# Minibinder review: the helix and strand of a Spiruromorpha C-type lectin domain

The binder covers two neighbouring features of a C-type lectin domain-containing protein from Spiruromorpha. One is a helix with an exposed, largely hydrophobic face and a polar end. The other is a strand near the C-terminus of the sequence shown, which may be one domain of the full protein.

Target sequence: MINFKKFSVNGHFNFVDASEICATLPTKYTNYGRKYGQLAQADNIFEWLFLTAMALENDYDEFFMGIRFRKSVGFERTDNLRLRLAPWDIGEPNLKNGNCVVLKIGRNGPAWYIDDCMKRKPIVCRLTNGENLFQIRII

Starting 68-residue minibinder: MERDYDFEEPEEYMEAIVEVYESGDYEDEDDLKRKAKELYKKRYGAPPSNERMFDILFDLAVEYLRSQ

In silico complex, binder last:
Amino acid sequence: MINFKKFSVNGHFNFVDASEICATLPTKYTNYGRKYGQLAQADNIFEWLFLTAMALENDYDEFFMGIRFRKSVGFERTDNLRLRLAPWDIGEPNLKNGNCVVLKIGRNGPAWYIDDCMKRKPIVCRLTNGENLFQIRII
Amino acid sequence: MERDYDFEEPEEYMEAIVEVYESGDYEDEDDLKRKAKELYKKRYGAPPSNERMFDILFDLAVEYLRSQ
């Protein structure tokens, strides 16, 4: 936990570090069963709007989704579930820009774009029991 | 700083908003919002506990619904 903060600048992390931070979050909601932390995911429009609203409330204009492009398989979620929603902005996915998926709130509203996995961004985590969204946590 | 957002209440907010929108039973956007809060209160026994989040989600949901 402390070692991850040594790699960040003002709470911004690259994809790998952000993913690890989300994966190691405390699971204090044991009455809901075993929880798993991961980078943000959106399985439906309500979850998508919720992520956007949370980002707006906290003045985040972009953050990594837990989704990365891999040449052998295409777009892959960090939780190995199938991709259900892919609200690409116009001109996306542009893989010349990188291999990581980002939620960006631009002039035309929230959308996905491709960015460099090594760039540093604020962290948004999803806490689930592997099936249902319980929480979004901003770090 | 670390902040947690539970999904259950925001999901319930959006359900109320969508239900009123789809009913067509409102005069304008202000009336739509008022009726969505009233429906939420009737259904769950209390007004939205996070009214700021409700208002943000209302604007986003209505914009989405109108783009359909």

The target helix presents I45, F46, L49, F50, A53, M54 and L56, then ends in E57 and N58. The binder's first and third helices lie against it, while a short binder strand, residues 3 to 6, pairs with the target strand, Q135 to I138. All structures and outcomes here are predictions, with no binding measurements behind them. Each variant is made from the running best, initially the starting design.

## The strand pairing and its flanking helices

Binding is modelled for D4L, E11W and M14V together, which hurt it greatly. Binder L4 still touches target Q135 but cannot form the aspartate's salt bridge to R137. Binder W11 gains contact with target F46, while the shorter V14 no longer reaches target L49, and binder V18 loses F46. The lost charge pair and thinner hydrophobic cover may both matter.

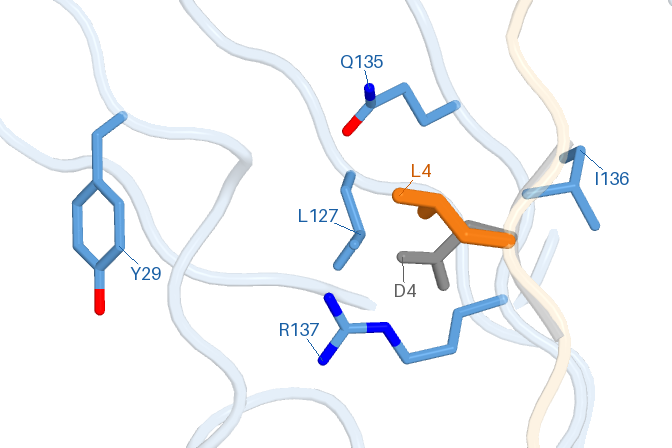
D4L near target Q135 and R137, with the old side chain gray, the new one orange and target residues blue. Only one of the repeated predictions is pictured each time, with dashes for its possible hydrogen bonds; the description keeps to bonds found in a majority of the models.

After D4H, R52Y and I56E, the binder is expected to bind far more loosely, and it cannot be placed reliably. In the running best, D4 pairs with target R137, R52 hydrogen bonds to the backbone of target E57, and I56 rests on target A53, L56 and E57. A glutamate beside that hydrophobic patch and another acid is plausibly costly, though its share is not isolated.

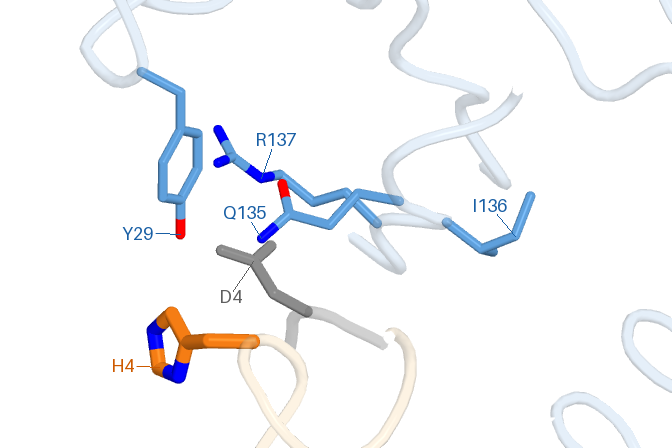
D4H, laid onto the earlier design's pose, near target Q135 and R137.

The R3V, Y5S, L57V variant is predicted to bind much less strongly, again without a dependable pose. Binder Y5 normally lays its ring against target F50, M54 and I138 and hydrogen bonds to E57 and N58, a span serine cannot cover. The valines also replace binder R3, which bonds to target N58, and binder L57, which covers target L49 and A53. Any of these may contribute.

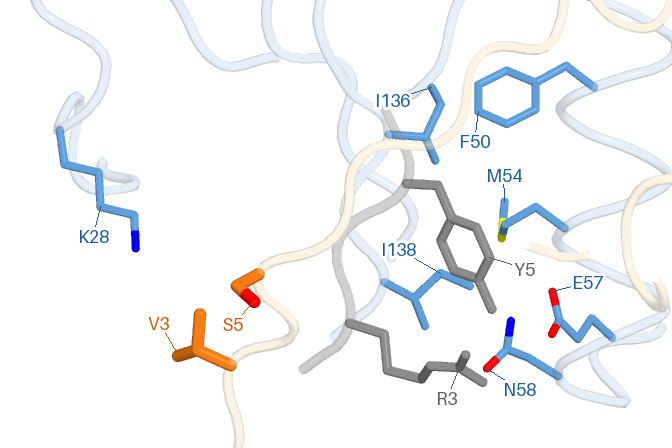
Y5S and R3V, laid onto the earlier design's pose, with target F50, M54, E57, N58 and I138.

Should E2N be made, modelled recognition of the target continues essentially unaltered. This loop residue loses its salt bridge to target R137 but stays against it, while binder D6 gains a salt bridge to target K28. The original charge pair appears dispensable, or compensated. The starting design remains the running best.

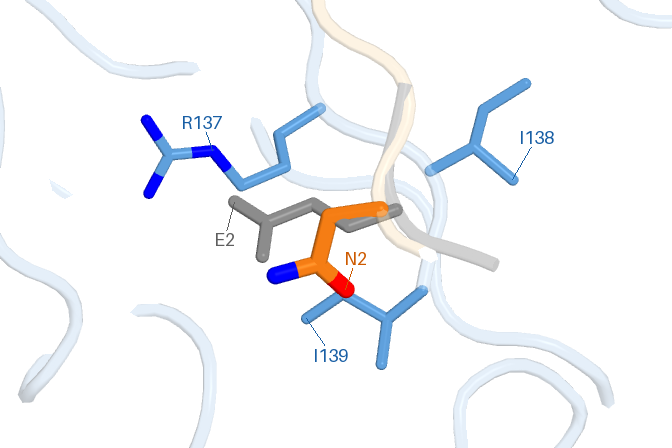
E2N beside target R137, I138 and I139.

## The hydrophobic face of the target helix

According to the prediction, A61V makes the binder better at holding the target. This third-helix position only grazes target L49 with either side chain. Elsewhere, binder F7 gains packing against target F134, and binder M14 loses target L49. The direct contacts do not explain the gain, although the larger side chain might adjust how the helices sit. A61V is carried forward.

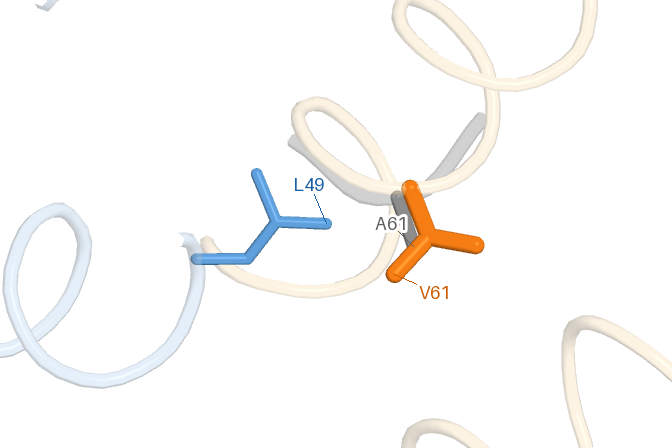
A61V next to target L49.

F7Y leaves the predicted hold on the target, versus the running best, about as it was. At the start of the binder's first helix, either ring sits among target F46, E47, F50 and F134. The tyrosine variant also shows a backbone hydrogen bond to F134, but the added hydroxyl brings no evident benefit, and the variant is set aside.

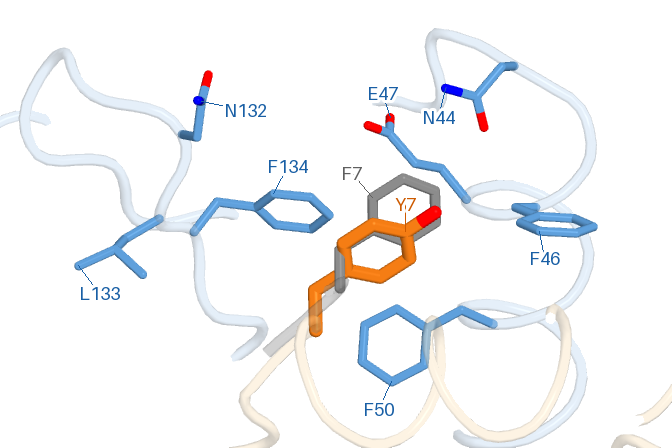
F7Y among target F46, E47, F50 and F134.

Binding is computed for R3K, F7Y and M53L, which together hurt it. Binder K3 keeps the hydrogen bond to target N58 and pairs its backbone with I138. Binder Y7 loses contact with target F46, while L53 still meets target A53. Since F7Y alone is neutral, suspicion falls on the other mutations or on the combination.

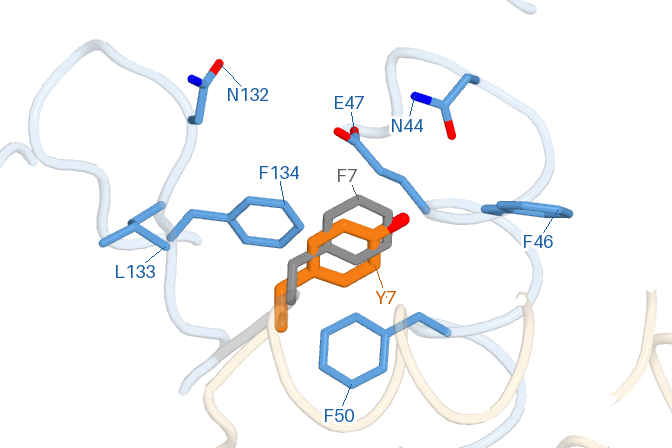
F7Y in the triple variant, with target F46, E47, F50 and F134.

After M53L alone, the binder is expected to bind more loosely. This third-helix side chain shifts from target A53 to M54, and a new salt bridge between binder D4 and target K35 does not rescue the variant. Both L53 variants fare worse whether or not A53 contact survives, suggesting that flexible, unbranched methionine fits here better than leucine.

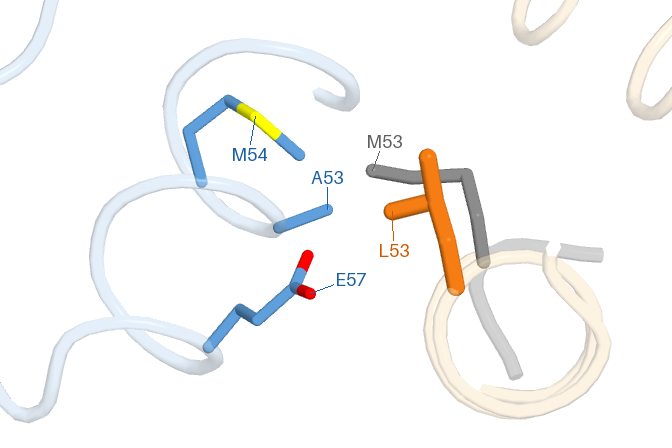
M53L beside target A53, M54 and E57.

## The binder's N-terminus and the helix contacts

The E2L, E15R, I56G variant is predicted to bind less strongly. Binder L2 trades a salt bridge for packing against target R137 and I139, and R15 leans on target F46. Glycine removes the contacts of binder I56 with target A53, L56 and E57, and binder M53 and L60 each lose part of that patch too. This gap, with glycine's tendency to weaken helices, is the likeliest cause.

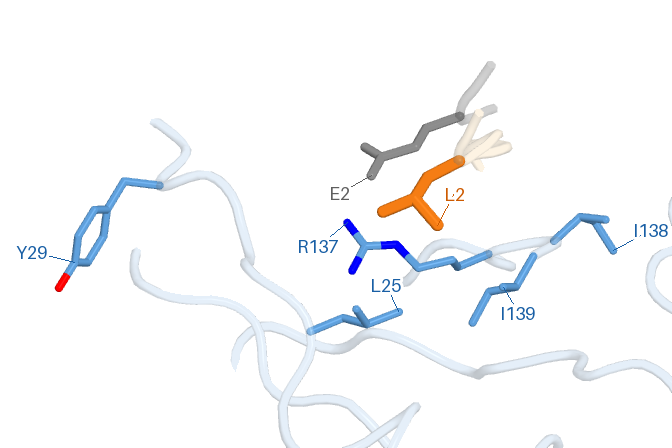
E2L near target R137, I138 and I139.

With M1P, computed recognition of the target continues much as before. The binder's first residue only brushes the end of the target strand around I138, as methionine or proline, so there seems little to gain or lose. The mutation is not kept.

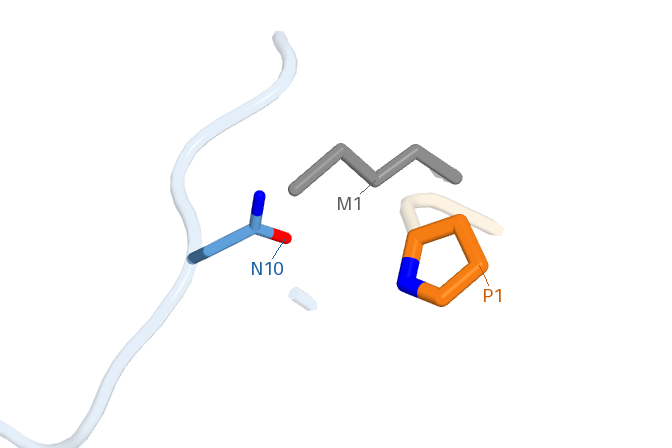
M1P, with the old binder laid onto the new pose and target N10 drawn.

According to the prediction, E2L, D4F and V18N make the binder worse at holding the target. Binder F4 finds target K5 and R137, but neither position 2 nor 4 now offers R137 a negative charge. Polar N18 largely withdraws from target F46, and the binder's third helix loses some contact with target A53 and L56. The new aromatic contacts apparently cannot offset these losses.

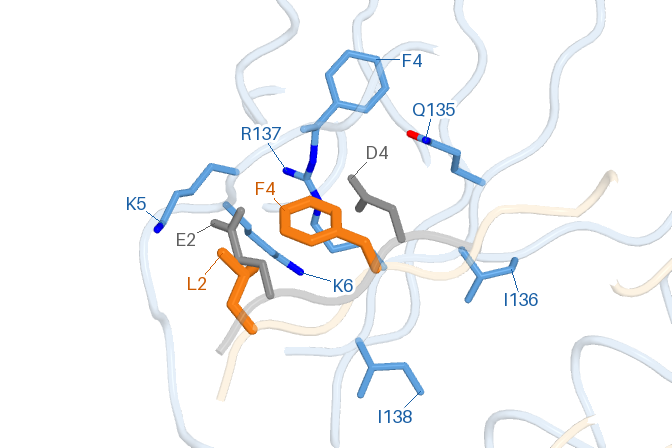
D4F and E2L with target K5, Q135 and R137.

E2A, D6R and L60V leave the modelled hold looser than that of the running best. Binder A2 gives up the salt bridge to target R137, and R6 remains peripheral. Binder V60 keeps target L49 and T52 but falls short of A53 and L56, while binder M53 also loses A53. Reduced cover of the helix may explain the result, despite gains that include a salt bridge from binder R52 to target E57.

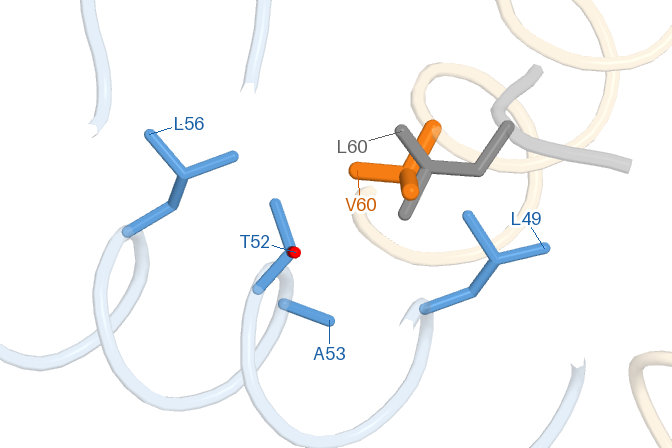
L60V facing target L49, T52, A53 and L56.

Binding is modelled for E2A, R3Y and Y5K, which hurt it severely. None of the new residues keeps a stable contact, the binder shifts position, and its F7 leaves target F46, E47 and F134. Both variants that replace Y5 suffer large losses, which points to the tyrosine as an anchor, although both also change R3.

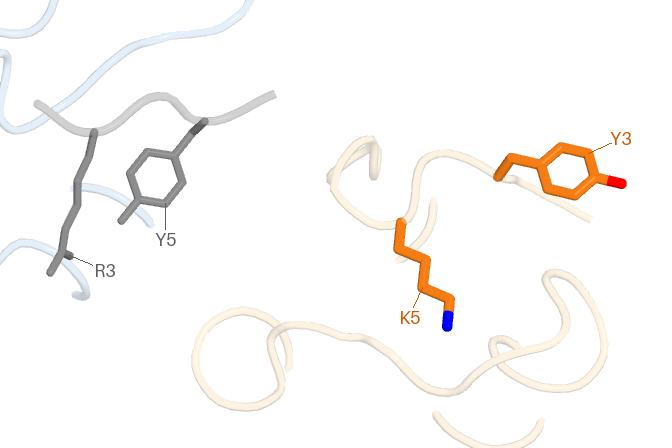
Y5K and R3Y, with the old binder laid onto the new pose and no target residue close enough to draw.

## Around target F46 and along its helix

After F7Y, E11L and R52T, the binder is predicted to bind more tightly. Binder L11 settles against target F46, which the glutamate hardly reaches. Binder Y7 keeps the ring contacts and adds the backbone bond to target F134, and binder T52 still touches target E57. Because F7Y alone is neutral, extra hydrophobic cover of F46 is an attractive explanation, but E11L is not isolated. All three mutations join A61V in the running best.

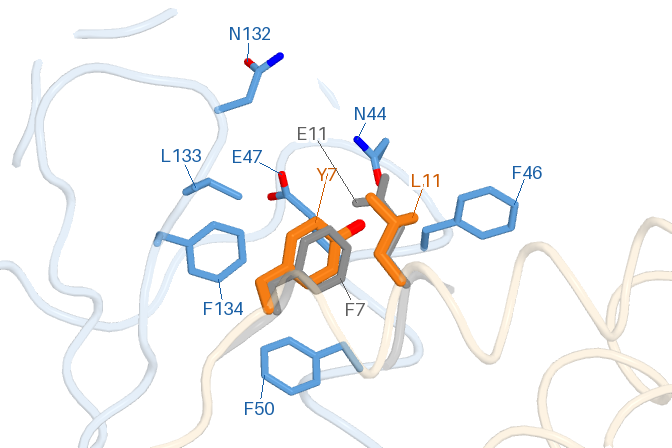
F7Y and E11L with target F46, E47, F50 and F134.

The E2N, M14V, L57P variant is expected to bind far less strongly and has no trustworthy placement. E2N alone is tolerated in the starting design. Proline probably disrupts the third helix where binder L57 meets target L49 and A53. However, M14V shortens a side chain that contacts target F46 and appears in another large loss, so it may share the blame.

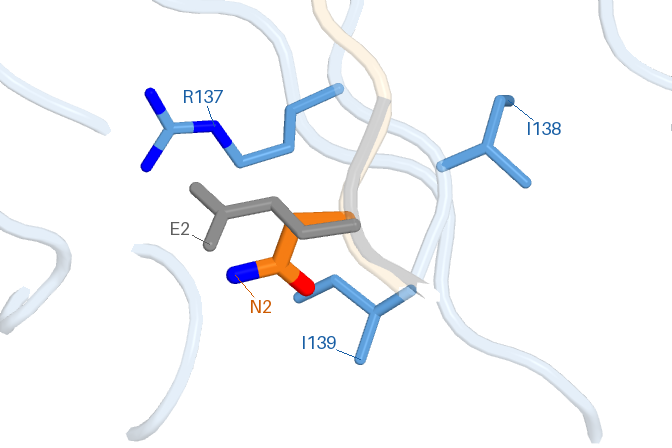
E2N in the triple variant, near target R137, I138 and I139.

Should R3M, Y7I and L11Y be made, predicted recognition deteriorates. Binder M3 keeps its backbone bond to target I138 but loses the packing there. Binder I7 retains target E47, F50 and F134 but loses F46, although Y11 still touches that ring. An aromatic residue at position 7 may fill this site better than a branched one.

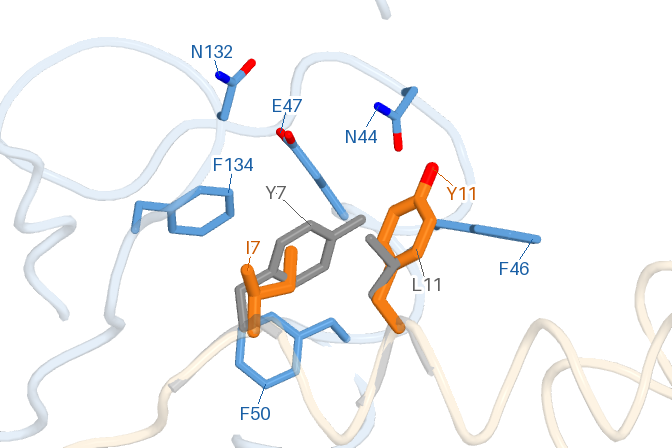
Y7I and L11Y with target F46, E47, F50 and F134.

## The whole interface

The overall best design carries F7Y, E11L, R52T and A61V. It is predicted to bind far better than the starting design, with a confidently modelled interface.

Final sequence: MERDYDYEEPLEYMEAIVEVYESGDYEDEDDLKRKAKELYKKRYGAPPSNETMFDILFDLVVEYLRSQ

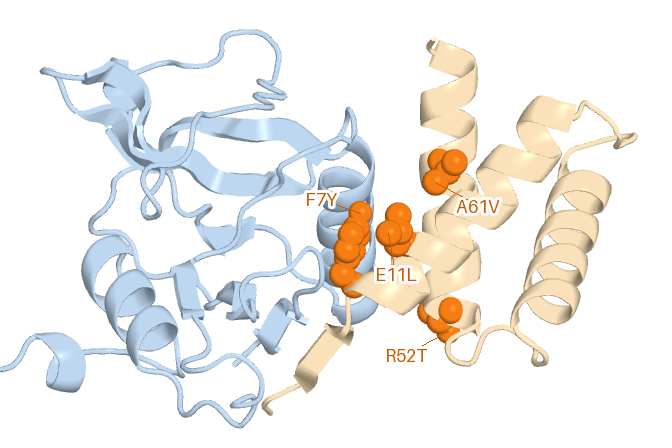
The final complex, with the target pale blue, the binder pale orange and side chains that differ from the start as orange spheres.

The predictions favor a binder that pairs its backbone with target F134, I136 and I138 while covering the adjacent helix. Binder position 5 suits tyrosine, whose ring meets target F50 and M54 and which also hydrogen bonds to E57 and N58. Position 7 accepts phenylalanine or tyrosine, and hydrophobic L11, M14 and V18 complete the cover of target F46. On the binder's third helix, the favored set is M53, I56, L57 and L60 over target L49, A53 and L56, with valine at 61. An acid at binder position 4 complements target R137, while position 1 tolerates proline and position 2 asparagine.

The predictions argue against leucine at binder position 53. Less certainly, because the mutations come in groups, they also disfavor replacing Y5, removing the ring at 7, shortening M14 or L60, making V18 polar, and putting charge, glycine or proline into the third helix's hydrophobic face.